# Substitutions in a minibinder against spermidine synthase

The target is spermidine synthase from Bacillaceae: MDVARNVPEMAAMNDRAFFDKRVHVYPQDAVKFVEKNRSQYNFIIIDFPDPTVPLLANLYTLELYQQLYDLLAMDGKIVCQSNSIDETPIVFWSIGRTMEAAGFYTEPYHTVIPSFVDWGFQIGAKKPFSTKNEKITVPHRTLPKQINHMSSLPNGSLRAKERAVVNRKEYLVLHEIFNREIVDYT

The starting binder has 68 residues: NEEKEYKVVILVMFSEDDEDIEEEIEDLIDAALDFVEYFIGSDDKDVSLDIDVVWPETGFRRRRRRRR

The predicted pose of the binder on its target:
């Protein structure tokens, strides 16, 4: 049941994406990878754990997003899994605001996971982009393959947007906000 | 009209409580490919993809037994 951290070897027996010649796996710290990498990417996909402690909040900083901005091609898109909108709406909007402070134009998305709460995604670009009435496929295991633009969100989520902050490496706040919101939700 | 190469990077970290990490990573990669295809269109036959998956070793604990 438990899985070892060496994922590529555990996937070696399948004819799935790990065996695709187009896929390259780097066992590296994401922050260091971004600092050292000079490639430009058309798409950046980020799936980090909830920012429960300072170490994890450091994965959602203005400084990291500024580095990601430099790695993103001019016509590229970035998507960040941005926590539960129901449980931690201020965290959700703070991730978006921090990305905007780094220079991204962002559009908020959400989806409902049957065994979880409403889950949020921030999609960013270097130029304004239109999110027509489109369904967007995002990383998930059990959802219908559609998500909704945040224009359909409850009014309470918009109040949380007004309380959003920028999370900075030299003054990490996202973990404090996360933990406060989890307590209030329960 | 020229062949287009799209570069993708997936930055991922799993918590110690995640179940079926192997399956989650595979699903993440598949979903990332679908995400890319959505933005570039499924009709583009002259598309080359190059996908980097960055999986940090630091900050993860060894998996413990799931669910007690």
């Amino acid at each position: 049941m438990d899985v070892a951290r060496n994922v590529p070897e555990m996937a070696a027996m399948n004819d799935r994406a790990f065996f695709d010649k187009r896929v390259h796996v780097y066992p590296q710290d994401a922050v260091k990878f971004v600092e050292k990498n000079r490639s430009q990417y058309n798409f950046i996909i980020i799936d980090f754990p909830d920012p429960t402690v300072p170490l994890l909040a450091n994965l959602y900083t203005l400084e990291l997003y500024q580095q990601l901005y430099d790695l993103l091609a001019m016509d590229g898109k970035i998507v960040c899994q941005s926590n539960s909108i129901d449980e931690t709406p201020i965290v959700f909007w703070s991730i978006g605001r921090t990305m905007e402070a780094a220079g991204f134009y962002t559009e908020p998305y959400h989806t409902v996971i049957p065994s979880f709460v409403d889950w949020g995604f921030q999609i960013g670009a270097k130029k304004p982009f239109s999110t027509k009435n489109e369904k967007i496929t995002v990383p998930h295991r059990t959802l219908p393959k559609q998500i909704n633009h945040m224009s359909s969100l409850p009014n309470g989520s918009l109040r949380a947007k007004e309380r959003a902050v920028v999370n900075r490496k030299e003054y990490l706040v996202l973990h404090e906000i996360f933990n406060r919101e989890i307590v209030d939700y329960t | 009209n020229e062949e287009k190469e799209y570069k993708v990077v997936i930055l991922v970290m799993f918590s110690e409580d995640d179940e079926d990490i192997e399956e989650e990573i595979e699903d993440l990669i598949d979903a990332a490919l679908d995400f890319v295809e959505y933005f570039i269109g499924s009709d583009d036959k002259d598309v080359s993809l190059d996908i980097d998956v960055v999986w940090p070793e630091t900050g993860f604990r060894r998996r413990r037994r799931r669910r007690r």

The binder's first strand pairs with the target strand running from Phe43 to Asp47, and its second strand with target Arg22 to Gln28. Between them in sequence comes a helix, which meets hydrophobic target residues such as Phe43, Ile45 and Val79. Every structure and binding outcome here is a computed prediction, and none comes from measurement.

## 1. Position 52

Problem: What happens with glutamate in place of Asp52, on the binder's second strand?

Solution: The substitution is predicted to be neutral. Like aspartate, glutamate lies against target Tyr26 and Tyr41 and hydrogen-bonds to Tyr41, so there seems to be room for a longer acid. The starting design stays.

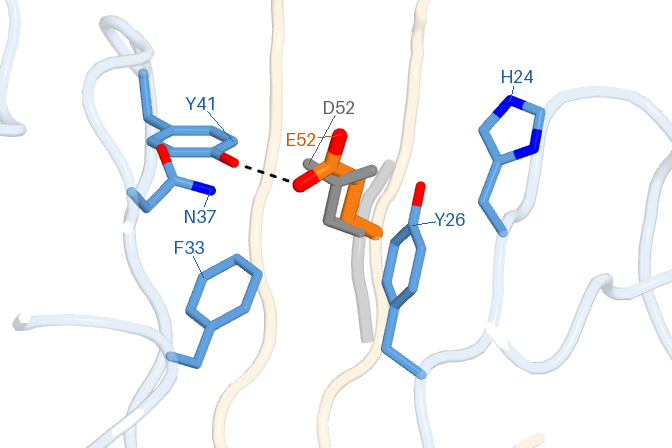
Glutamate (orange) in place of Asp52 (gray), with target residues in blue, including Tyr26 and Tyr41. In every panel, a dashed line is a polar contact in that particular model; some don't hold up in repeat predictions, and the text doesn't count them.

## 2. Position 44

Problem: How does the binder fare with leucine in place of Asp44, in the loop after its helix?

Solution: Predicted binding is stronger. Neither residue touches the target consistently, and binder Tyr38 even loses contact with target Glu134, so the contacts do not explain the gain. Removing a charge might change how the loop settles. This mutant becomes the best design so far.

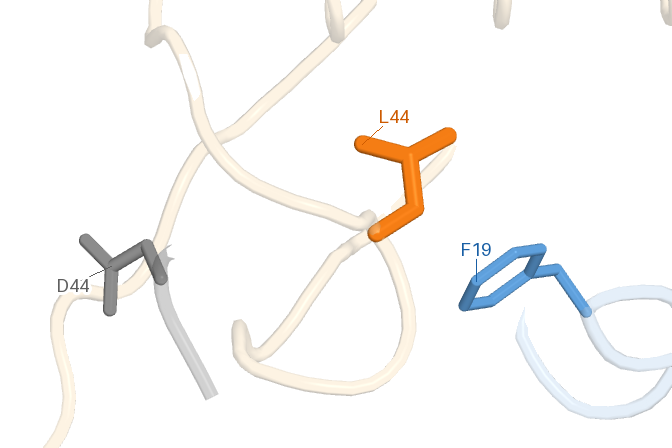
Leucine in place of Asp44 near target Phe19, with the old binder superimposed on the new pose.

## 3. Positions 7 and 34

Problem: What follows from asparagine in place of both Lys7, on the binder's first strand, and Asp34, on its helix?

Solution: Predicted binding is essentially unchanged. Asn7 gives up lysine's hydrogen bond to target Ser39 but keeps the backbone bonds to Asn42 and Phe43, which may matter more. Residue 34 trades target His140 for neighboring Pro139. Neither substitution is kept.

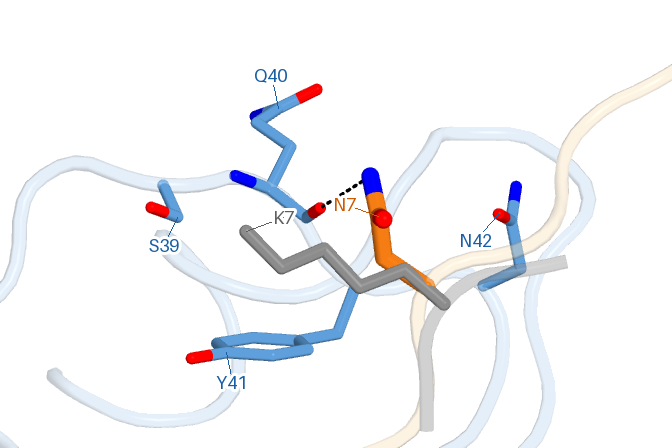
Asparagine in place of Lys7, beside target Ser39, Tyr41 and Asn42.

## 4. Position 11

Problem: What is the effect of methionine in place of Leu11, on the binder's first strand?

Solution: It is predicted to be harmless, though the pose shifts. Leucine contacts target Ala30, Ile46 and Phe48. Methionine leaves Ala30 and adds Phe33, Val34 and Leu68, while the backbone pairing holds. This hydrophobic pocket apparently accepts either shape, and Leu11 stays.

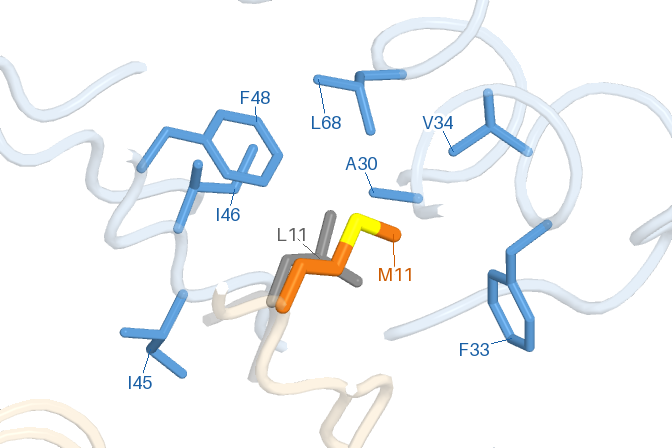
Methionine in place of Leu11, among target Phe33, Val34, Ile46, Phe48 and Leu68.

## 5. Positions 26 and 52

Problem: What happens with glutamine in place of both Glu26, on the binder's helix, and Asp52, on its second strand?

Solution: The pair is expected to leave affinity about where it was. Residue 26 exchanges a salt bridge with target Arg16 for a hydrogen bond to the backbone of Ala17. Gln52 still hydrogen-bonds to target Tyr41, suggesting that this contact needs no charge. Neither substitution carries forward.

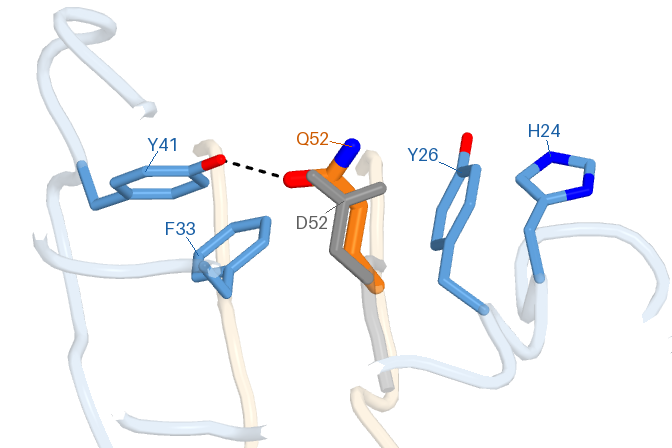
Glutamine in place of Asp52, near target Tyr26 and Tyr41.

## 6. Positions 9 and 40

Problem: What comes of leucine in place of Val9, on the binder's first strand, with valine in place of Ile40, on its helix?

Solution: There is no clear predicted gain or loss. Residue 9 still meets target Phe33, Tyr41 and Ile44, and residue 40 still rests on target Phe43. Both sites seem to tolerate a small size change that preserves their aliphatic character. The best design so far is unchanged.

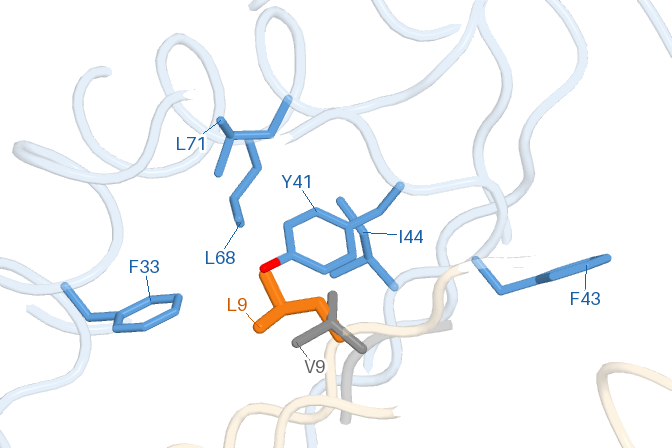
Leucine in place of Val9, beside target Phe33, Tyr41 and Ile44.

## 7. Positions 6 and 43

Problem: How does the binder respond to phenylalanine in place of Tyr6, on its first strand, with arginine in place of Asp43, in the loop after its helix?

Solution: Together they are expected to enhance affinity. Phe6 keeps tyrosine's contacts with target Asn42 and Phe43, while Arg43 reaches target Val138, where aspartate had no lasting partner. The pose shifts, bringing binder Glu24 against target Phe116 and letting binder Asp27 hydrogen-bond to target Ser115. Closer seating of the helix may explain the gain, but neither substitution can be credited alone. Both join Leu44 in the best design so far.

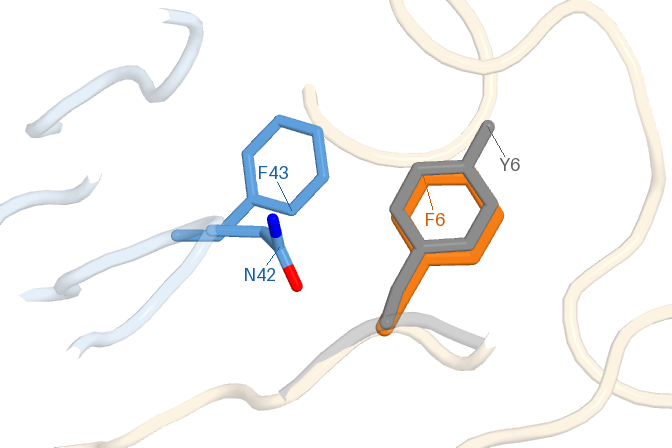
Phenylalanine in place of Tyr6, next to target Asn42 and Phe43.

## 8. Positions 33 and 43

Problem: What happens with threonine in place of Leu33, on the binder's helix, and alanine in place of its loop residue Arg43?

Solution: The result is a predicted loss. Leucine lies against target Arg16 and Ile45, whereas the smaller, polar threonine only grazes Lys21 and Arg141. Ala43 no longer reaches target Val138, and the pose moves. Either missing contact could contribute, and both substitutions are dropped.

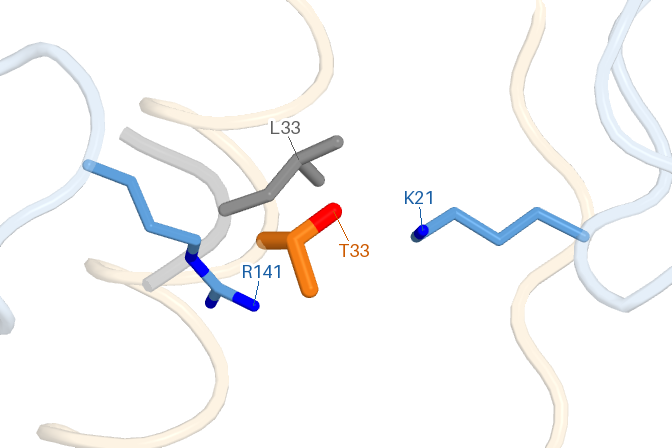
Threonine in place of Leu33 near target Lys21 and Arg141, with the old binder superimposed on the new pose.

## 9. Position 35

Problem: What is the effect of tyrosine in place of Phe35, on the binder's helix?

Solution: The substitution is predicted to be deleterious. In the best design so far, phenylalanine sits among target Tyr109, Ile123, Leu143, Ile147 and Met150. Tyrosine lies instead by Phe43, Lys77 and Ile136, and in the shifted pose binder Asp27 loses its bonds to target Ser115. A hydroxyl is probably costly to bury in that hydrophobic pocket. Phe35 stays.

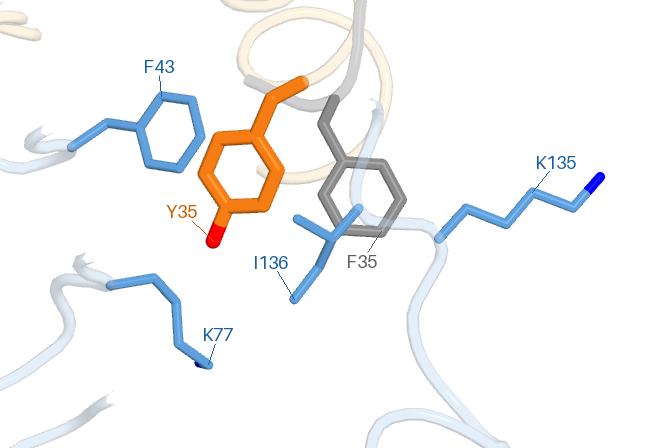
Tyrosine in place of Phe35 near target Phe43, Lys77 and Ile136, with the old binder superimposed on the new pose.

## 10. Position 12

Problem: How does the binder fare with alanine in place of Val12, on its first strand?

Solution: Predicted binding is weaker. Both residues only brush target Asp47 and Phe48, so direct contacts explain little. The pose shifts, however, and binder Ile10 and Met13 lose target Ile45 and Ala30, respectively. Valine favors strands more than alanine does and may brace these neighbors. It is retained.

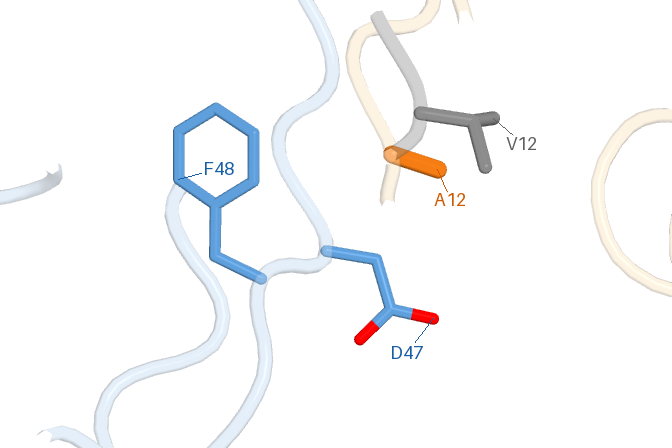
Alanine in place of Val12, near target Asp47 and Phe48.

## 11. Position 40

Problem: What follows from tyrosine in place of Ile40, on the binder's helix?

Solution: Predicted binding is much weaker. Isoleucine rests on target Phe43, while tyrosine leaves it and hydrogen-bonds to the backbone of Asp75 and Lys77. The binder shifts, and its Leu11 and Met13 lose contact with target Ala30. Since valine is tolerated in mutant 6, the large polar ring probably fits poorly where a compact aliphatic group does well. Ile40 stays.

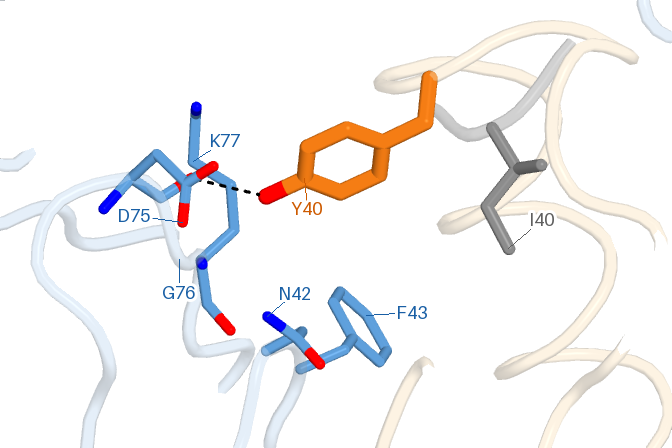
Tyrosine in place of Ile40, near target Phe43, Asp75 and Lys77.

## 12. Position 33

Problem: What happens with threonine in place of the binder's Leu33 as the only substitution?

Solution: It is expected to reduce affinity. Leucine's contacts with target Arg16 and Ile45 give way to a glancing touch on Lys21, and the pose shifts. This substitution is thus enough for a predicted loss without the Ala43 of mutant 8, probably because threonine offers less hydrophobic reach and suits a helix poorly. Leu33 is kept.

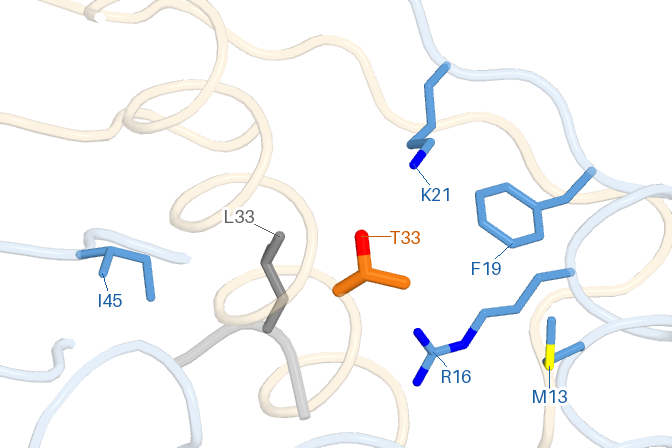
Threonine in place of Leu33, with target Arg16, Lys21 and Ile45.

## 13. Position 60

Problem: What comes of tyrosine in place of Phe60, in the loop after the binder's second strand?

Solution: The predicted effect is negligible. Both rings lie against target Leu55 and Leu56. This site seems to have room for a hydroxyl, unlike the pocket around binder Phe35. The best design so far keeps Phe60.

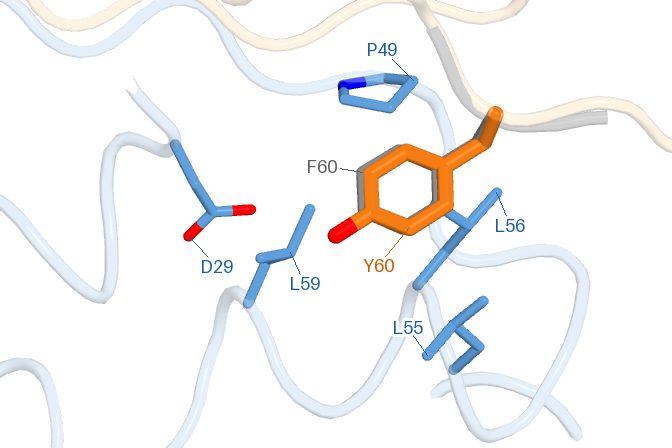
Tyrosine in place of Phe60, beside target Leu55 and Leu56.

## 14. Position 53

Problem: What is the effect of glycine in place of Val53, on the binder's second strand?

Solution: The substitution is predicted to be very harmful. Valine covers target Val25 and forms backbone hydrogen bonds with His24 and Tyr26. Glycine retains only the Tyr26 pairing, and the pose changes. With no side chain and a more flexible backbone, it probably loosens the strand. Val53 stays.

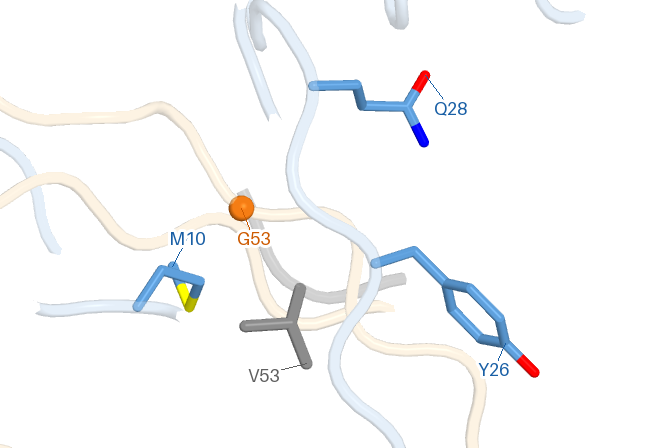
Glycine in place of Val53 near target Tyr26 and Gln28, with the old binder superimposed on the new pose.

## 15. Positions 26 and 65

Problem: What happens with glutamine in place of Glu26, on the binder's helix, and tryptophan in place of Arg65, in its tail?

Solution: The mutant shows a large predicted loss. Residue 26 loses target Ala12, while Trp65 only skims target Trp119, where arginine had no regular contact. As the pose shifts, binder Leu11 and Met13 part from target Ala30. Gln26 is tolerated in mutant 5, which casts suspicion on tryptophan, but the background differs and neither substitution is isolated. Both are dropped.

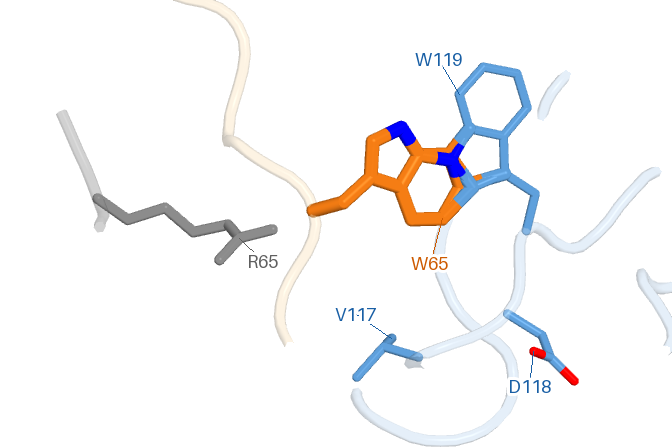
Tryptophan in place of Arg65, near target Val117, Asp118 and Trp119.

## What the predictions favor

The best design overall is mutant 7, with phenylalanine in place of Tyr6, arginine in place of Asp43 and leucine in place of Asp44. Its predicted binding is much stronger than the starting design's, and its interface is modelled with confidence.

Its sequence is: NEEKEFKVVILVMFSEDDEDIEEEIEDLIDAALDFVEYFIGSRLKDVSLDIDVVWPETGFRRRRRRRR

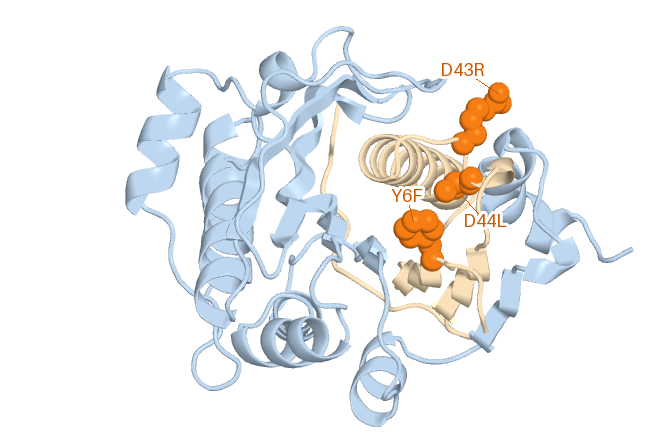
The final complex, with the target pale blue, the binder pale orange and side chains that differ from the start as orange spheres.

The predictions favor a binder that pairs its backbone with both target strands. Binder positions 9 and 11 suit aliphatic side chains, with some freedom of shape, while valine is preferred to alanine at 12 and to glycine at 53. Position 52 accepts an acid or an amide facing target Tyr41, and position 60 takes phenylalanine or tyrosine.

On the binder's helix, they favor leucine at 33 against target Arg16 and Ile45, phenylalanine at 35 in the hydrophobic pocket, and a compact aliphatic residue at 40 against target Phe43. In the following loop, they favor leucine over aspartate at 44, and arginine at 43 together with Phe6.

They argue against threonine at 33, tyrosine at 35 or 40, shrinking the strand valines at 12 and 53, and combining Gln26 with Trp65.